# A minibinder against the helical face of a Gp49-like protein

An arginine on one of the target's helices stood in the midst of the starting interface, with acidic binder side chains meeting its charge and others lying against it. The target was the phage-derived Gp49-like protein (DUF891) from Saliniramus, and the binder a 75-residue helical minibinder. All structures and binding effects described here were computed, and none was measured.

Target: MSIVGHIRTCLDHGRLYQYEPAIPVEAHLRIILLTPEMREEIDAELLDREAEHRTGAFLADLDHFIAGGEITIGDRRDKHAFLKRLEPEGEQVWELRSVDPEPSVRAFGTFADTDILVLTPMRLRTELGGFNSRAFKDEIRRTRQIWHGIFAPYSPLTSEKVTDYVNENVNDLRNTQ

Starting binder: SEDDEGLTPEQFAEKQVKFNVGELVDSLLDEKGITDPLVQREVYHIANSLFHILKDKPPMAEVDEIMKEIFKILA

Computed backbone of the complex, before any changes:
């Protein structure tokens, strides 16, 4: 069975959910899949309006991704990239970054195939501490555990080419210094 | 501020427009007396998504267009 066939089975059995944008688009050029925990988190009522603003803005960034909008990919030193592959790169854990309003939001995830990103629950950047913090390492480990639970024996998408992860309308900042 | 260091002029301009959209949504929610957290989230979500769709227009025109669409939704 292909990984795409496996995704279909997971959707049919409620092990994954496809994120749908607030404003219908003519074509979904990219796909975001949500784990059950992530689906519940984005549906949950929050404690204050600042948190609701932050979540609304995060969901709009997901809408932009699905619509095939222009996004940037960076490495650990790029502070303004939309997506970053975290170290160690062999783990294939990516960080989606919603930077406005502050404090910014991070969602950890893994590409299942070109233009198909699986997201786990989001965290505030302020909850993660510094680069290589215990919290970052815990989220990377958790993301890998979730992948294994849903997708084994399939491996995450692995490539040296950015366009194998995001096919079009991507700026790779890692090589523009 | 925590992640805004090293922004290009284009990224900085986009950040300023998003801030202005947020301020206008805050004012709208207050004026209309909207207190339901999930409705508040929906307005922020739609406003920011419209910003992404309309960003090829001048910043002032973008804000006006966004507010018009929000009023239609809230009507």
């Amino acid at each position: 069975m292909s990984i795409v066939g496996h995704i279909r089975t997971c959707l049919d059995h409620g092990r994954l959910y496809q994120y749908e944008p607030a404003i219908p688009v003519e074509a979904h050029l990219r796909i975001i899949l949500l784990t059950p925990e992530m689906r519940e988190e984005i549906d949950a009522e929050l404690l204050d309006r600042e948190a609701e603003h932050r979540t609304g803005a995060f969901l709009a960034d997901l809408d932009h991704f699905i619509a095939g909008g222009e996004i940037t990919i960076g490495d650990r030193r790029d502070k303004h990239a939309f997506l970053k592959r975290l170290e160690p790169e062999g783990e294939q854990v990516w960080e989606l970054r919603s930077v406005d309003p502050e404090p910014s939001v991070r969602a950890f995830g893994t590409f299942a195939d070109t233009d198909i990103l699986v997201l786990t629950p989001m965290r505030l950047r302020t909850e993660l501490g510094g680069f290589n913090s215990r919290a970052f390492k815990d989220e990377i480990r958790r993301t890998r555990q979730i992948w294994h639970g849903i997708f084994a024996p399939y491996s995450p998408l692995t490539s040296e080419k950015v366009t194998d992860y995001v096919n079009e309308n991507v700026n790779d900042l890692r090589n523009t210094q | 501020s925590e992640d805004d260091e090293g922004l290009t002029p284009e990224q900085f301009a986009e950040k300023q427009v998003k801030f202005n959209v947020g301020e206008l949504v805050d004012s709208l929610l207050d004026e209309k007396g909207i207190t339901d957290p999930l409705v508040q989230r929906e307005v922020y979500h739609i406003a920011n998504s419209l910003f992404h769709i309309l960003k090829d227009k001048p910043p002032m025109a973008e804000v006006d267009e966004i507010m018009k669409e929000i009023f239609k939704i809230l009507a």

The arginine was target Arg49. Binder helix 2 ran along the target's helical surface from there to His64, while helix 1 and the N-terminal loop reached the target loops carrying His80 and Asp100. Each mutant was made from the current lead, initially the starting design, and compared with it.

## The acids facing target Arg49

Together, D26M and D30S were predicted to destabilize the complex severely. Both aspartates, on binder helix 1, had formed salt bridges with target Arg49, and without them no reliable pose emerged. Neither methionine nor serine can offset a positive charge, so I suspected that Arg49 needed an acidic partner, though the pair could not show which substitution mattered more.

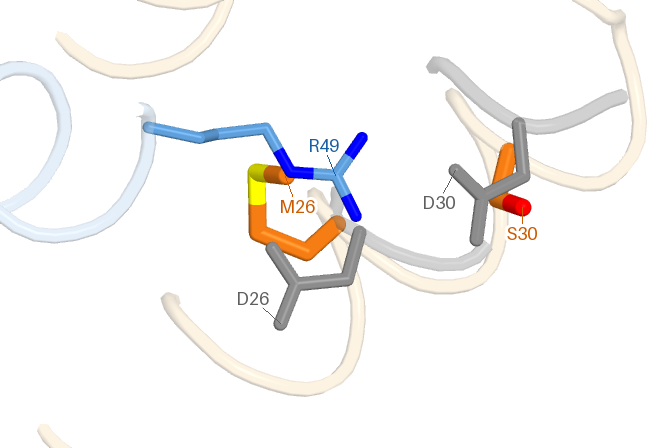
D26M and D30S laid onto the earlier pose beside target Arg49, with old side chains gray, new ones orange and target residues blue. Throughout, dashed lines are the polar contacts of just the one model drawn; the discussion ignores those that don't recur across predictions.

## Along binder helix 2

The mutant with I53V and K55E kept about the same predicted affinity. Binder Ile53, at the end of helix 2, had rested on target Ile23, and Lys55 in the next loop had grazed target His64. Neither replacement made a steady contact. Binder His52 also traded its contacts with target Ala60 and Asp61 for a hydrogen bond to His64. This edge seemed forgiving, but the substitutions were not kept.

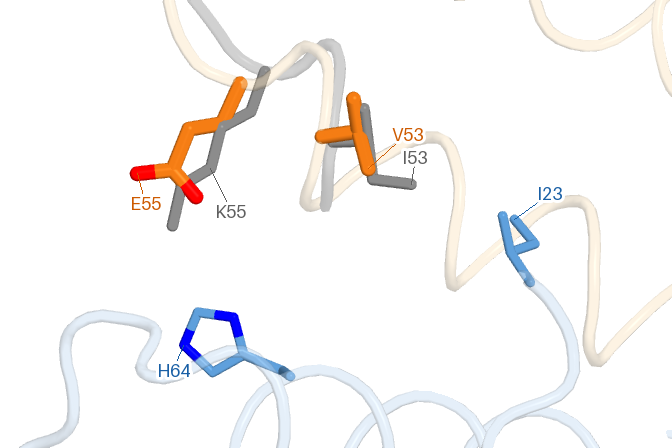
I53V and K55E with target Ile23 and His64.

With H45Y, modelled binding stayed much as it was. Binder His45, midway along helix 2, had lain against target Ala22, Gly56, Leu59 and Ala60, hydrogen-bonding to Tyr19 and Asp63. Tyrosine kept that packing and the Asp63 bond, lost Tyr19, and reached the backbone of Ala22 and Ile23. Nearby, binder Ile46 replaced Leu50 against target Ile23, and binder Ser49 lost its own bond to Asp63. Gains and losses apparently cancelled, and histidine stayed.

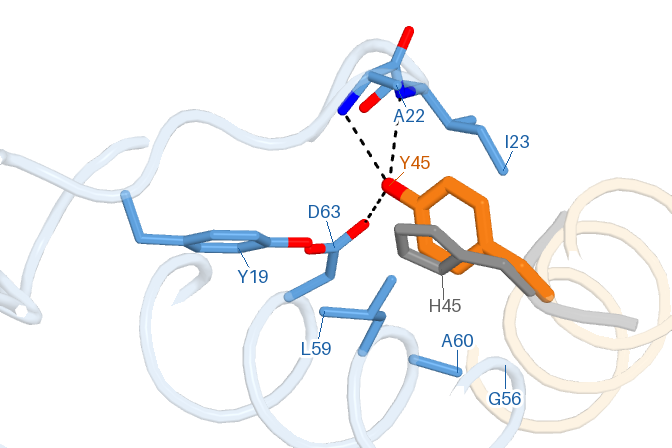
H45Y among target Tyr19, Ala22, Ile23, Gly56, Leu59, Ala60 and Asp63.

Carrying D30E and R41Y, the binder was predicted to grip far less tightly. Binder Asp30 had paired with target Arg49. Binder Arg41, on helix 2, had hydrogen-bonded to the backbone of target Ile42 and Ala44, lain against Thr55 and formed a salt bridge with Glu52. The mutant could not be placed with confidence. Glutamate preserves a charge, whereas tyrosine lacks arginine's charge and its array of donors, so R41Y was the likelier cause, although it was not isolated.

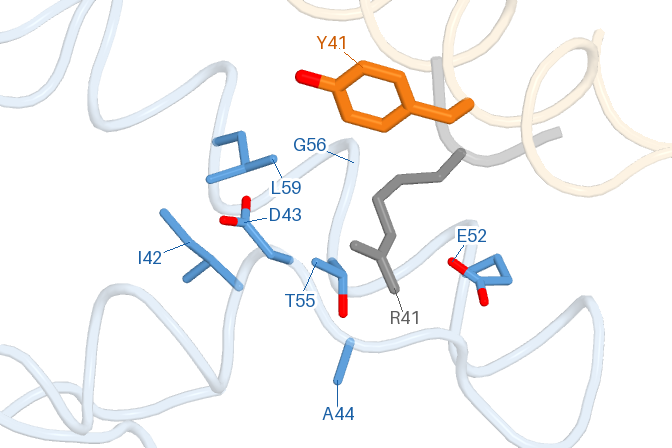
R41Y laid onto the earlier pose near target Ile42, Ala44, Glu52 and Thr55.

H52N stabilized the modelled complex and became the current lead. Late in helix 2, binder His52 had packed against target Ala60 and His64 and hydrogen-bonded to Asp61, while the smaller asparagine only brushed them. Farther away, binder Asp3 gained a backbone hydrogen bond to target His80 and a contact with Val99, and binder Lys15 lost its salt bridge to target Glu102. The thinner local contacts did not explain the improvement.

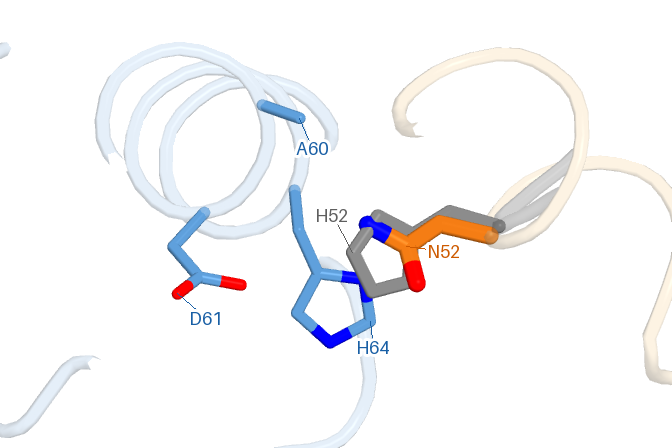
H52N beside target Ala60, Asp61 and His64.

## The rim at target Glu45 and Arg49

L38D left the predicted affinity about where it was. Binder Leu38, near the start of helix 2, had leaned on target Glu45, and aspartate still did, now bringing like charges together. Binder Arg41 gained contacts with target Asp43, and binder Tyr44 a hydrogen bond to target Arg49. These may have offset the repulsion, or water may have screened it. Leucine was retained.

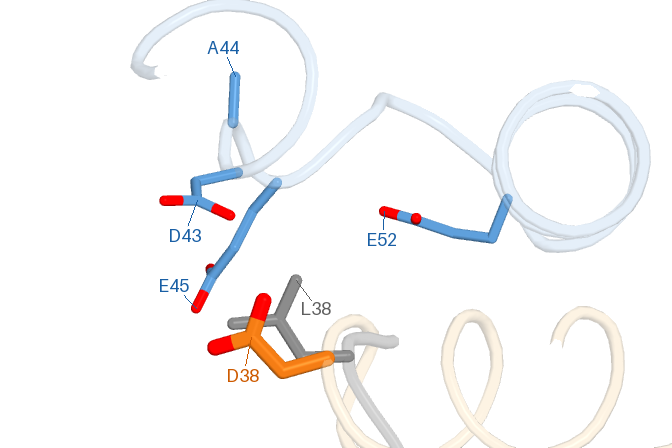
L38D with target Asp43, Ala44, Glu45 and Glu52.

Under L29M, the association was expected to persist essentially unchanged. Leucine and methionine at this helix 1 position both lay against target Arg49, whose aliphatic stem can accept either kind of nonpolar neighbour. Binder Lys18 picked up packing and a hydrogen bond to the backbone of target Asp100, without evident benefit. The current lead stood.

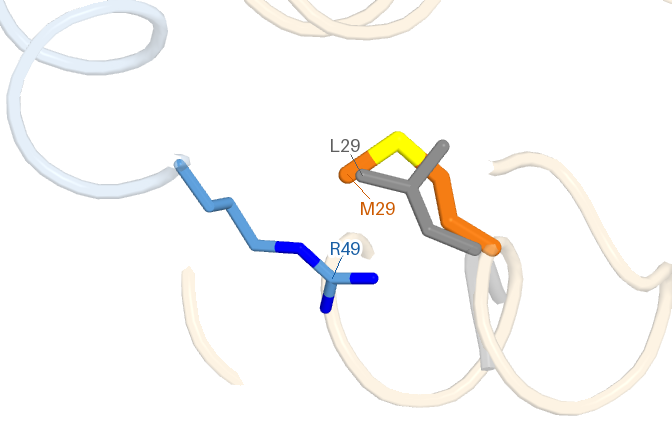
L29M next to target Arg49.

## The binder's N-terminal loop

The L7N form held the target less tightly in the prediction and was dropped. Binder Leu7 had packed against target His80, but asparagine found no steady partner. The pose shifted, and binder Asp3 lost its contacts with target His80, Val99 and Ser104. The leucine had probably helped seat this loop through a nonpolar contact that a small amide could not supply.

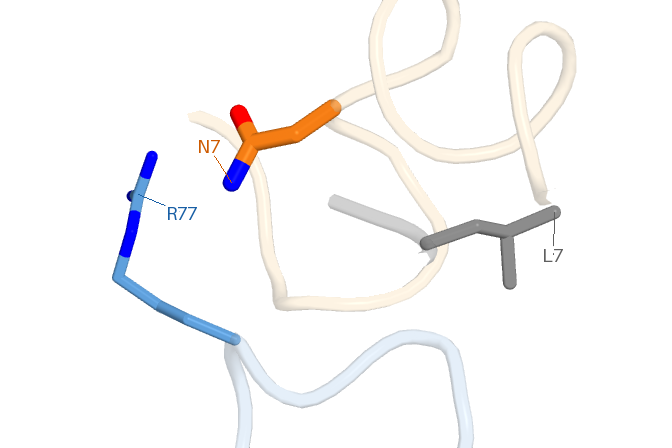
L7N near target Arg77, with the old binder laid onto the new pose.

Combining D4H with N52T destabilized the predicted complex. Binder Asp4 had sat near the like charge of target Glu102, and histidine there made no lasting contact. On helix 2, Thr52 packed against target His64, which asparagine had only skimmed. Binder Lys18 gained a salt bridge to target Asp61, but binder Asp3 again let go of His80, Val99 and Ser104. Removing an apparent repulsion was therefore not enough, though neither substitution could be blamed alone. Both were discarded.

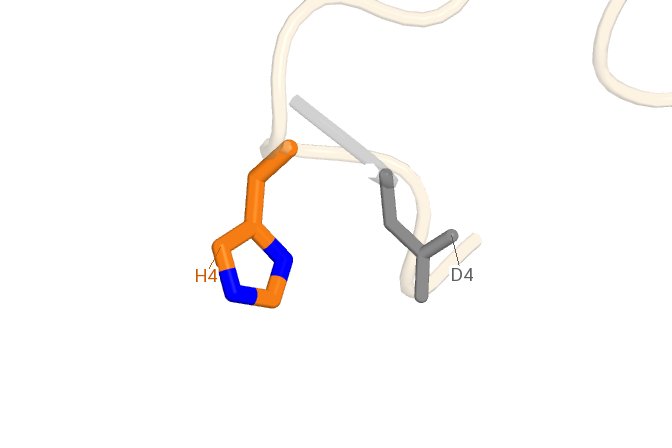
D4H with the old binder laid onto the new pose, and no target residue close enough to draw.

## Binder Arg41 and the positions around the interface

The R41N mutant lost a great deal of predicted affinity. Asparagine touched target Leu46 and Glu52, but the salt bridge and the hydrogen bonds to the Ile42 and Ala44 backbone were gone, as were binder Asp3's contacts with target His80, Val99 and Ser104. A short, neutral amide presumably could not span backbone carbonyls and a carboxylate as arginine had. Arginine stayed.

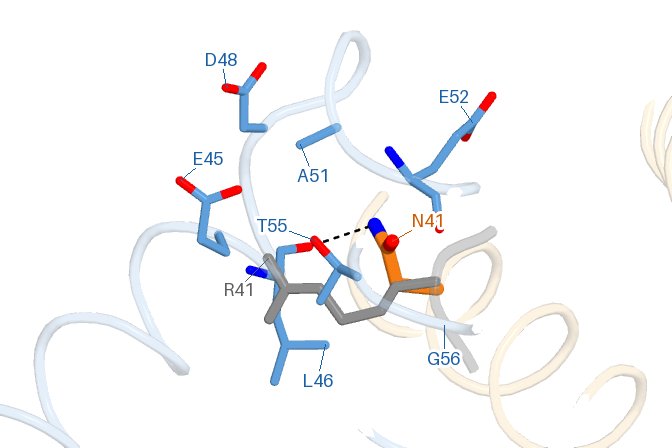
R41N with target Glu45, Leu46, Glu52 and Thr55.

With V43I and E62Q, binding was predicted to strengthen, and this mutant became the current lead. Neither binder position, on helices 2 and 3 respectively, touched the target steadily before or after. Binder Lys18 gained packing and a hydrogen bond to the backbone of target Asp100, while binder Asp3 lost its bond to His80. The same Lys18 contacts had brought no gain with L29M, so they were a weak explanation. Better packing within the binder or reduced negative charge might have helped, but the substitutions were never separated.

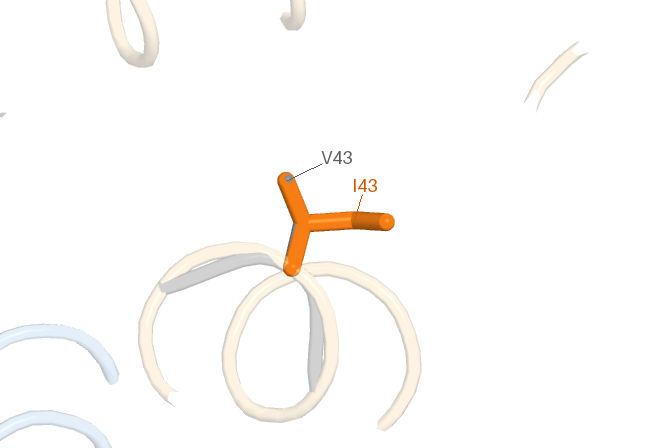
V43I, with no target residue close enough to draw.

The form bearing D36E and D56E had a looser computed grip and was set aside. Both positions lay in binder loops, without steady target contact as either acid. The one loss was distant, the salt bridge from binder Asp3 to target Arg106. Aspartate often braces a turn by bonding to nearby backbone, which glutamate does less well, so the cost may have arisen within the binder.

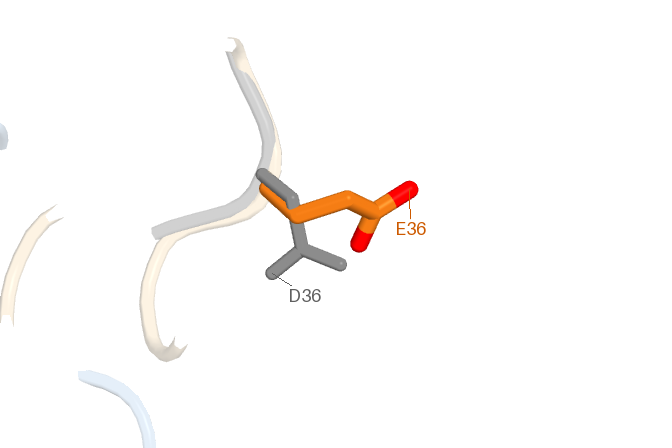
D36E, with no target residue near enough to be shown.

E42K destabilized the modelled complex and was not kept. Binder Glu42, on helix 2, had no steady target partner, and lysine only grazed target Ala22. Binder Asp26 and Leu29 regained their hold on target Arg49 and binder Ile46 met Ala22, while binder Lys18 lost its contacts with target Asp100. These exchanges gave no clear reason for the decline, although a positive charge next to binder Arg41 might have been unwelcome.

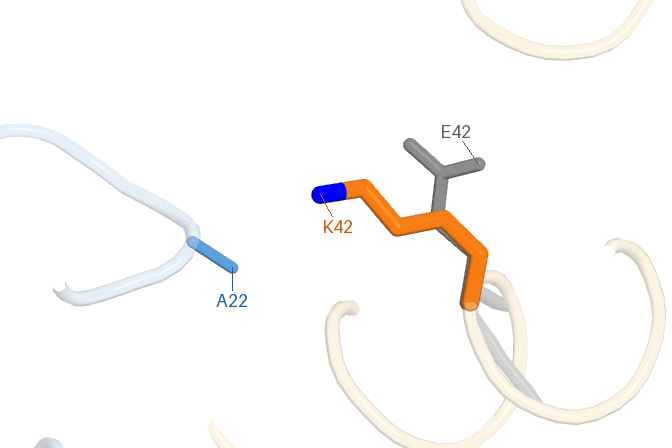
E42K beside target Ala22.

The R41Q mutant suffered a large drop in predicted affinity. The binder adopted a different pose, in which glutamine hydrogen-bonded to the backbone of target Leu29 and Asp115 and rested on Ile31, with none of arginine's former partners. Though longer than asparagine, it too was neutral, which suggested that the original site needed arginine's charge and reach together. The current lead was unchanged.

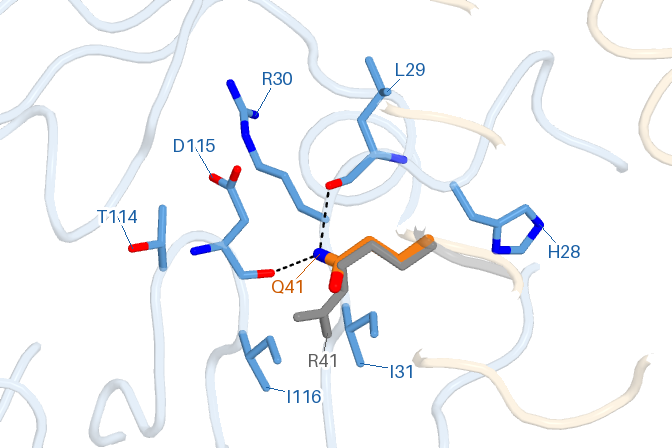
R41Q near target Leu29, Ile31 and Asp115, with the old binder laid onto the new pose.

## Where helix 2 meets target Ala57 and Ala60

On reverting with N52H, predicted binding remained about the same. Histidine recovered its packing on target Ala60 and His64 and its hydrogen bond to Asp61, while binder Lys15 lost its packing on target Asp100. The earlier advantage of asparagine was thus either dependent on the surrounding sequence or less secure than it had looked. Asparagine was retained.

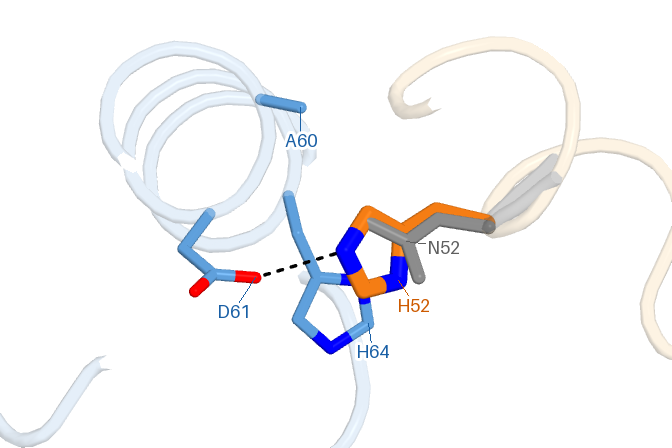
N52H with target Ala60, Asp61 and His64.

The N48F form was predicted to grip about as tightly as the current lead. Binder Asn48 had rested on target Ala57, and phenylalanine kept that contact and extended to target His53. There seemed to be room for a ring, but the extra nonpolar surface earned nothing, and it was not carried forward.

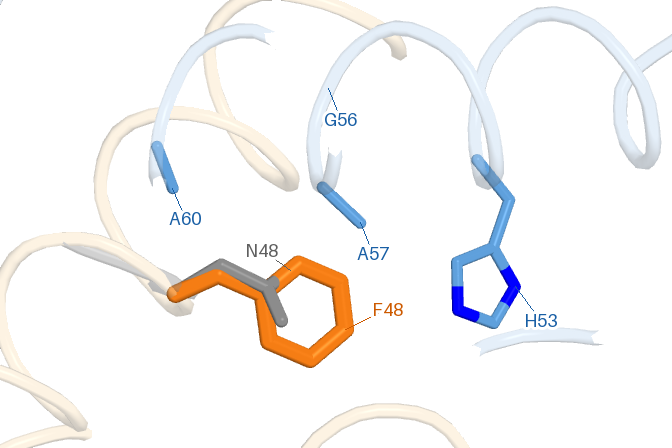
N48F with target His53, Gly56, Ala57 and Ala60.

## What the target wants from a binder

The best design carried V43I, H52N and E62Q. Its predicted binding was far better than that of the start, and its interface was modelled with confidence.

Final binder: SEDDEGLTPEQFAEKQVKFNVGELVDSLLDEKGITDPLVQREIYHIANSLFNILKDKPPMAQVDEIMKEIFKILA

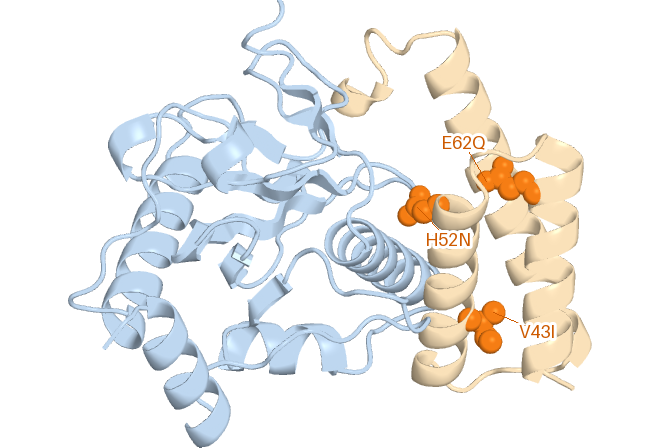
The final complex, with the target pale blue, the binder pale orange and the side chains that differ from the start as orange spheres.

Above all, the predictions favored arginine at binder position 41, joining target Glu52 to the backbone of Ile42 and Ala44. They also favored an acid facing target Arg49, supplied in the final model by Asp30, with binder Gln40 and Tyr44 packed alongside. At binder position 45, either histidine or tyrosine served, each a ring able to hydrogen-bond to target Asp63. The N-terminal loop fared better with leucine at position 7, and its Asp3 ended up paired with target Arg97 and Arg106. Binder Lys15 and Lys18 met target Asp100, though neither was varied.

Binder positions 29, 38, 48, 53 and 55 tolerated the substitutions tried, and position 52 accepted asparagine or histidine, but added contact was no guarantee of better predicted binding. The models argued against neutral replacements for Arg41, removing both acids near target Arg49, asparagine at position 7, lysine at 42, and lengthening the loop aspartates at 36 and 56 together. Even positions that did not touch the target could move the prediction in either direction.